# Mutating a minibinder against the lectin CSL2

The target is the SUEL-type lectin domain of L-rhamnose-binding lectin CSL2 from Oncorhynchus keta.

Target sequence: TRVVTCDNGENVQFLICDSGVIFIERALYGRTDGTTCKEGRPANQLTNTQCSQTGTLEVLSHRCNGKQVCEVNTEVFRTSDPCVGIYKYLETTYTCL

Starting binder sequence: QQQQQQQQQQQPGATQMTLTKKQYEGDAEMIEAMKLLKETTDPEDRKAIIKRLKELLARKAAQ

Folding the sequences together gives this model.
Amino acid sequence: TRVVTCDNGENVQFLICDSGVIFIERALYGRTDGTTCKEGRPANQLTNTQCSQTGTLEVLSHRCNGKQVCEVNTEVFRTSDPCVGIYKYLETTYTCL
Amino acid sequence: QQQQQQQQQQQPGATQMTLTKKQYEGDAEMIEAMKLLKETTDPEDRKAIIKRLKELLARKAAQ
């Protein structure tokens, strides 16, 4: 299951398992293409598509693994900026064990 | 025909949504459902709470 949430400082991502518990497989805080979360953004905020934060997977796993439902505000990841001036998003891949 | 592509939007076992912090914290039903799920152990009761959460998330996200 893949979830994408644009980081505007106000957005909360929800992860839900109908059955079983969350296991985070991949997590990206950054930008890997020019089209995701592009609405209303100046083009110069979308140009770096090789932007990924170190440690995002560990933070998200610590918060959500083993839960059936998890909510996380994307501002949690703003403490370490992998690419200044680029509009970022949180892209999470998880499964339900 | 491209009718098979619509079936891939259903997510068995998991549902995802994004809300603003204001939308989430201002929704007493969502807050209560999250709290109730933490306190509920009966599988059928948990299933009903999860269904309700998904409905609430979908309704709020459409606004």

All structures and binding effects here are computed predictions, and none has been measured.

## Gln16 to Ala, Ile50 to Val

Which is predicted to bind more strongly, the starting binder or a candidate with Gln16 to Ala and Ile50 to Val?

Result: The candidate appears stronger and becomes the working design.

On the binder's strand, Gln16 has no steady contact, whereas Ala16 rests against target Val3, plausibly a good partner for a methyl group. In the binder's third helix, Val50 keeps isoleucine's contact with target Gln68. Binder Tyr24 also gains packing against target Val12 and a hydrogen bond to target Glu71. Either mutation could be responsible.

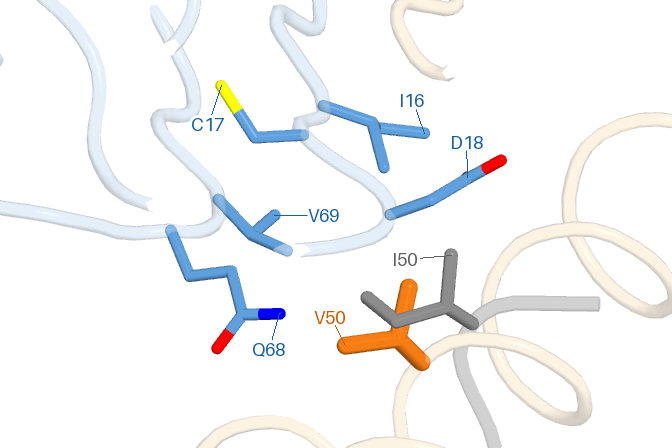
Ile50 to Val near target Ile16, Asp18, Gln68 and Val69, with the old side chain gray, the new one orange and target residues blue. These views use one predicted model apiece and draw its polar contacts as dashes; only those that persist from model to model count as bonds in the text.

## Gln8 to Val, Thr15 to Val, Met17 to Ile, Thr20 to Ser

Would these four mutations hurt the binder's grip?

Result: No, predicted binding holds steady, and the working design stays.

Binder positions 15 and 17 keep their backbone hydrogen bonds to target Ile16 and Phe14, respectively. Such bonds need no particular side chain, which may explain the tolerance. Binder Ser20 meets target Glu10 as threonine does, and position 8 still only grazes the target.

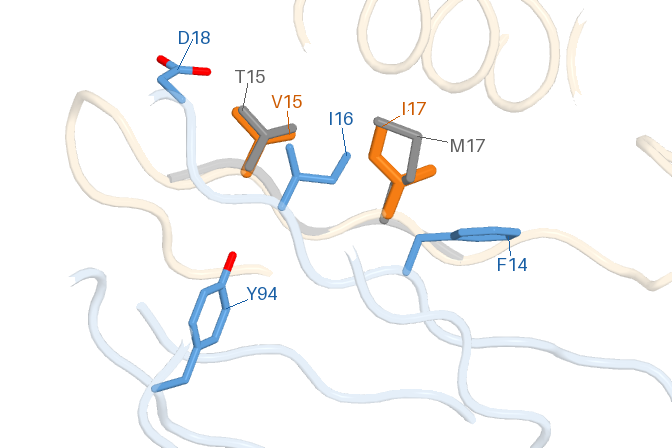
Thr15 to Val and Met17 to Ile, with target Phe14, Ile16, Asp18 and Tyr94.

## Pro12 to Gly, Thr20 to Ser

Do these two loop mutations help or hurt binding?

Result: Neither, by prediction, so they are left behind.

Binder position 12 has no lasting target contact as rigid proline or flexible glycine. Binder Ser20 again lies against target Glu10, suggesting that threonine's extra methyl group matters little.

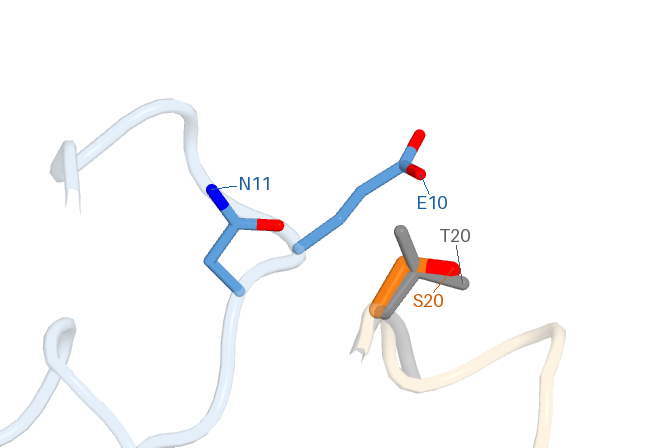
Thr20 to Ser beside target Glu10 and Asn11.

## Gln8 to Val

Which should bind more strongly, the working design or a candidate with only Gln8 to Val?

Result: Their predicted binding looks equivalent, and Gln8 stays.

In the binder's first helix, glutamine brushes target Arg2, while valine packs against target Val3. That nonpolar pairing brings no evident benefit, perhaps because binder Lys21 also loses its packing against target Glu10.

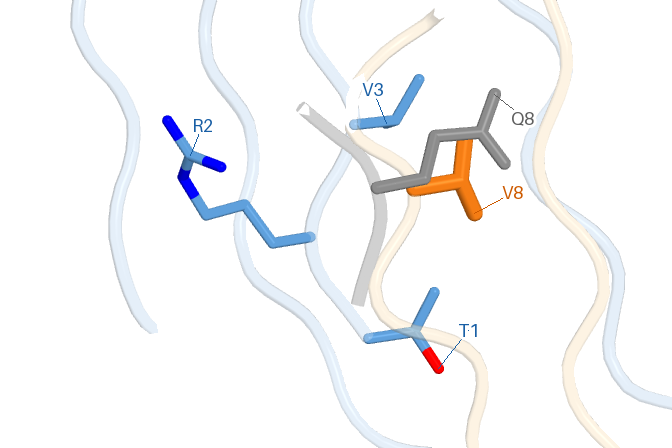
Gln8 to Val with target Thr1, Arg2 and Val3.

## Ala16 to Met, Met17 to Tyr, Leu19 to Phe, Met34 to Ala

Would this combination loosen the binder's hold?

Result: Yes, predicted binding is far weaker, and the candidate is dropped.

In the working design, Ala16 touches target Val3, Leu19 touches target Phe14, and Met34 in the second helix touches target Val69. Three bulkier strand residues may crowd the interface, while alanine at 34 may leave a gap. The candidate cannot be placed reliably on the target, so both explanations are guesses.

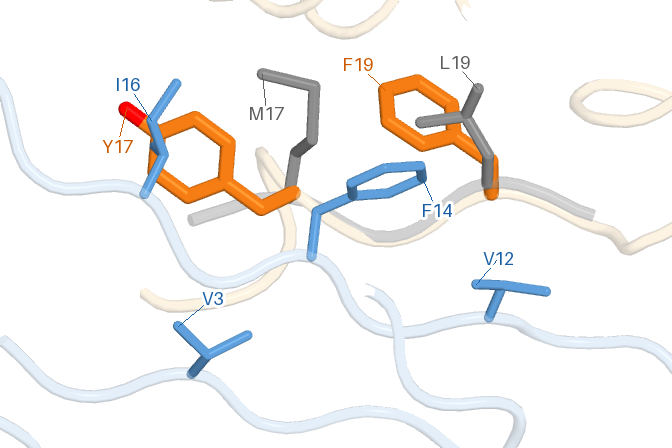
Met17 to Tyr and Leu19 to Phe, with target Val3, Val12, Phe14 and Ile16.

## Gln5 to Trp, Gln8 to Asp, Ala16 to Leu, Tyr24 to Met

Does this set of mutations help or hurt?

Result: It hurts predicted binding badly and is not kept.

In the working design, loop residue Tyr24 lies against target Val12, Phe14 and Glu71 and hydrogen-bonds to the last. Methionine has neither its ring nor its hydroxyl. Binder position 16 also grows again, while positions 5 and 8 have little contact to lose. With no trustworthy model of the new complex, the cause stays open.

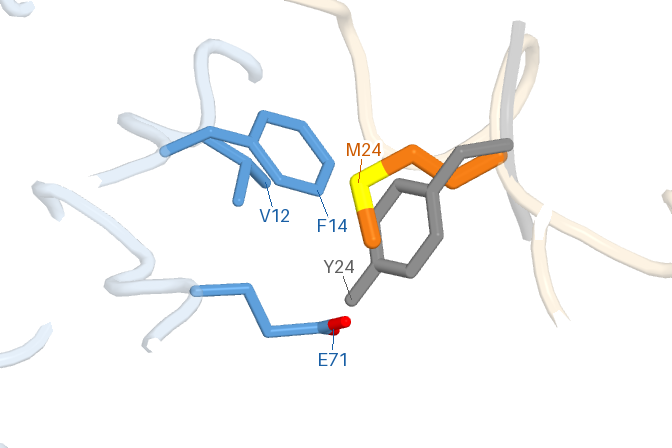
Tyr24 to Met with target Val12, Phe14 and Glu71.

## Gln10 to Gly, Met17 to Ile, Thr20 to Ser, Lys51 to Arg

Ranked against the working design, is this candidate stronger or weaker?

Result: It is predicted to be stronger, and all four mutations join the working design.

The contacts do not explain the gain. Binder Ile17 keeps the backbone bond to target Phe14, Ser20 touches target Glu10 more lightly, and positions 10 and 51 make little or no contact. Isoleucine's branched side chain generally suits strands, but an earlier candidate containing both Ile17 and Ser20 shows no improvement.

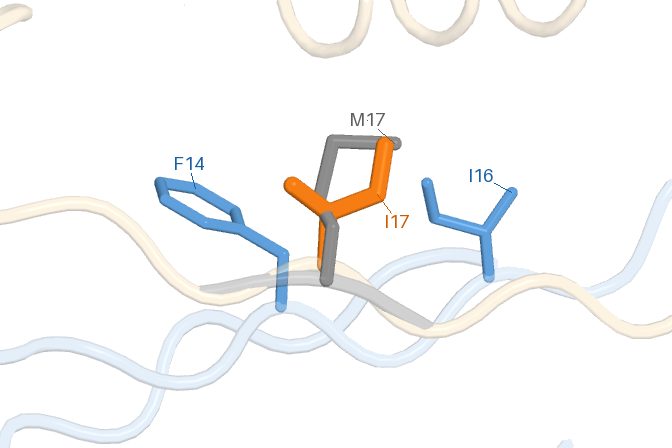
Met17 to Ile beside target Phe14 and Ile16.

## Ala16 to Gly, Arg51 to Lys

Would these two mutations weaken the grip?

Result: No, binding is expected to hold steady. The working design keeps Ala16 and Arg51.

Without its methyl group, binder position 16 only skims target Val3, Phe14 and Tyr94, so being small may matter more there than packing. Binder position 51 remains positively charged and without a steady partner.

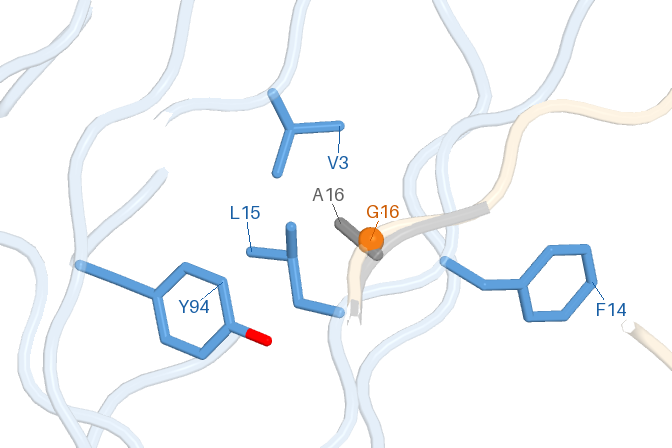
Ala16 to Gly among target Val3, Phe14, Leu15 and Tyr94.

## Gln6 to Ser, Leu19 to Gln

Is binding helped or hurt by this pair?

Result: Predicted binding is hurt severely, and the pair is discarded.

In the working design, Gln6 leans on target Val4, while Leu19 bonds to the backbone of target Val12 and packs against target Phe14. A polar amide probably suits that aromatic ring less well than leucine does. However, the new binding arrangement is uncertain, and binder Ser6 could contribute too.

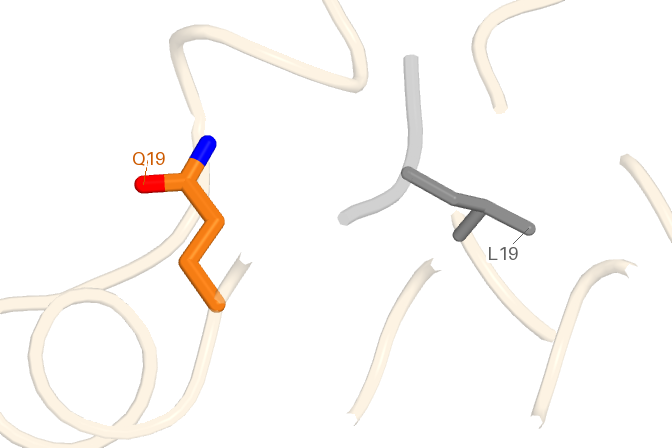
Leu19 to Gln, with the old binder overlaid on the new pose.

## Gln3 to Lys, Gly10 to Glu, Leu19 to Met, Leu57 to Trp

Which binds more strongly in the model, this candidate or the working design?

Result: The working design is predicted to be far stronger, and it stays.

Leu57, in the binder's third helix, packs against target Phe14 and Ile16, whereas tryptophan, possibly too bulky, finds no steady contact. Binder position 3 loses its contact with target Glu39, and Gln11 loses hydrogen bonds to target Thr1 and Thr95. Binder Met19 keeps leucine's contacts. No single mutation can be blamed.

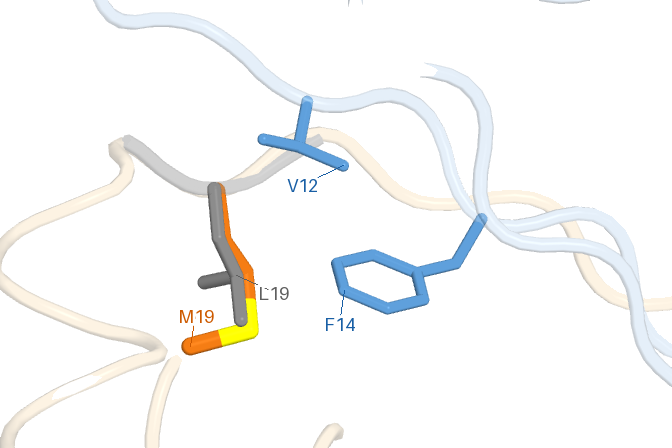
Leu19 to Met with target Val12 and Phe14.

## Gln11 to Gly, Ala33 to Gln

Would this pair hurt the binder's hold on the target?

Result: Yes, it is predicted to weaken binding and is set aside.

Binder loop residue Gln11 hydrogen-bonds to target Thr1 through its backbone and to target Thr95 through its side chain. Glycine keeps neither bond here, and new contacts from binder Pro12 and Gly13 apparently do not compensate. Binder position 33 has no steady contact either way, though it could act indirectly.

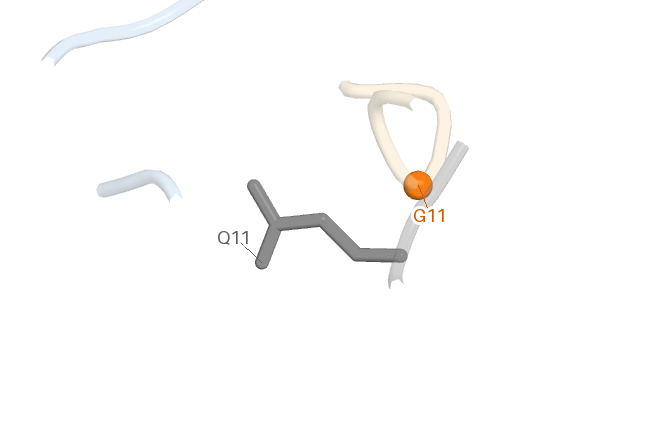
Gln11 to Gly, with the old binder superimposed on the new pose.

## Lys54 to Ile

Does Lys54 to Ile, in the binder's third helix, help or hurt?

Result: It helps predicted binding and enters the working design.

Lysine packs against target Ile16 and forms a salt bridge with target Asp18, yet isoleucine has no steady target contact. Instead, the binder shifts. Its Gln11 gains packing and a hydrogen bond with target Cys96, and its Ile17 settles against target Phe14, while backbone bonds to target Arg2 and Glu10 disappear. The benefit probably comes from this repositioning, and an exposed salt bridge is often cheap to lose.

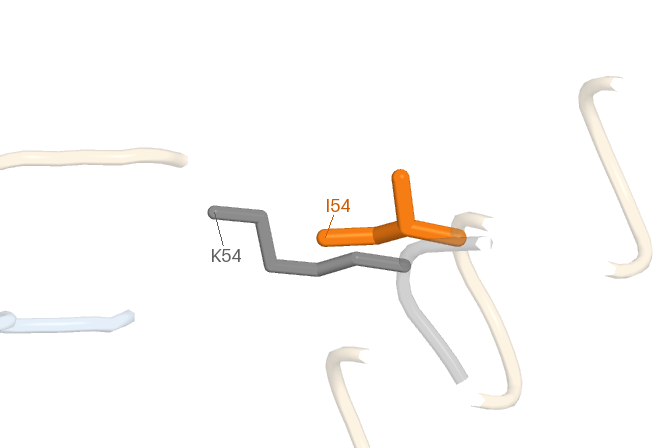
Lys54 to Ile, with the old binder laid over the new pose.

## Thr15 to Val, Lys47 to Arg

How does this candidate rank against the working design?

Result: They look equivalent in predicted strength, so neither mutation is adopted.

Binder Val15 keeps the backbone bonds to target Ile16 and Tyr94 but stops packing against the former. In the third helix, binder Lys47 hydrogen-bonds to target Asp18 and Gln68, whereas arginine only brushes target Asp18 and Ser19. The binder shifts, and new contacts, such as its Ala14 against target Thr1, may offset the losses.

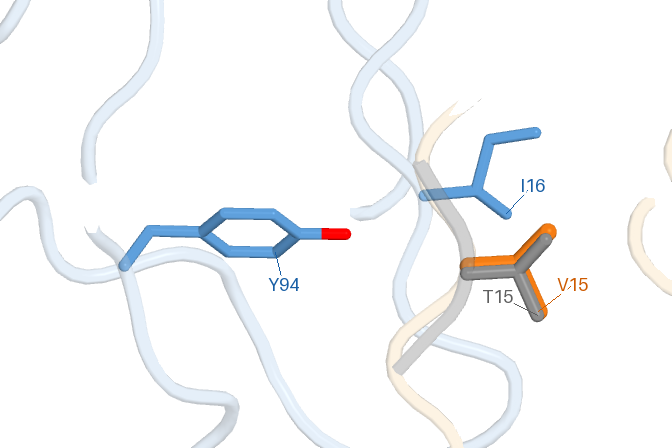
Thr15 to Val beside target Ile16 and Tyr94.

## Gln11 to Gly, Thr15 to Val

Would these mutations together weaken the grip?

Result: Yes, predicted binding falls, and the working design stands.

Binder Gly11 keeps the backbone bond to target Thr1 but has no side chain to reach target Thr95 and Cys96. The pose shifts, and binder Ile17 stops packing against target Phe14. Val15 appears in two neutral candidates and Gly11 in two weaker ones, which casts suspicion on glycine, although neither is tested alone.

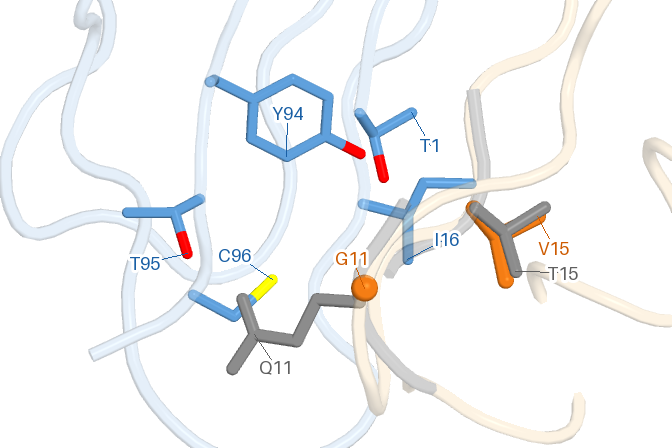
Thr15 to Val and Gln11 to Gly, with target Thr1, Ile16, Tyr94, Thr95 and Cys96.

## What this target wants from a binder

The best design combines Gln10 to Gly, Gln16 to Ala, Met17 to Ile, Thr20 to Ser, Ile50 to Val, Lys51 to Arg and Lys54 to Ile. It is predicted to bind far better than the starting binder, with moderate confidence in the modelled interface.

Final sequence: QQQQQQQQQGQPGATAITLSKKQYEGDAEMIEAMKLLKETTDPEDRKAIVRRLIELLARKAAQ

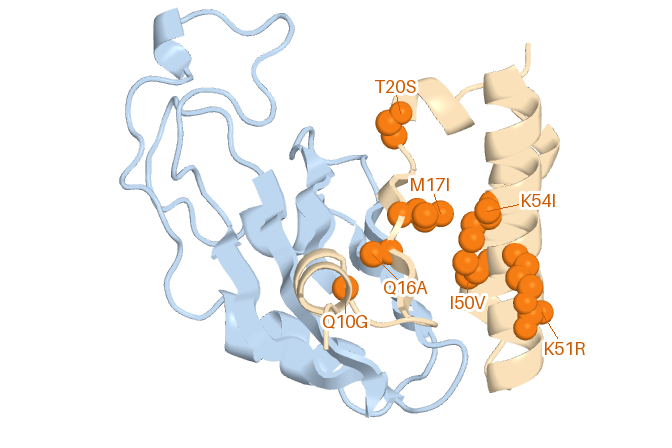
The final complex, with the target pale blue, the binder pale orange and side chains that differ from the start as orange spheres.

The predictions favor a binder strand whose positions 15, 17 and 19 pair backbones with target Ile16, Phe14 and Val12. Nonpolar binder side chains cover that stretch: Ile17, Leu19, Leu37 and Leu53 gather around target Phe14, and Val50 meets target Ile16. Polar contacts flank it, from binder Gln11 to target Thr95 and Cys96, binder Lys21 to target Glu10, and binder Arg46 to target Glu71.

On the binder, they also favor a small residue at 16, glutamine at 11, leucine at 19 and isoleucine over lysine at 54, the only gain traced to a single mutation. They argue against glycine at 11, bulk at 16 or 57, and replacing Leu19 or Tyr24, though each of those warnings comes from candidates carrying several mutations.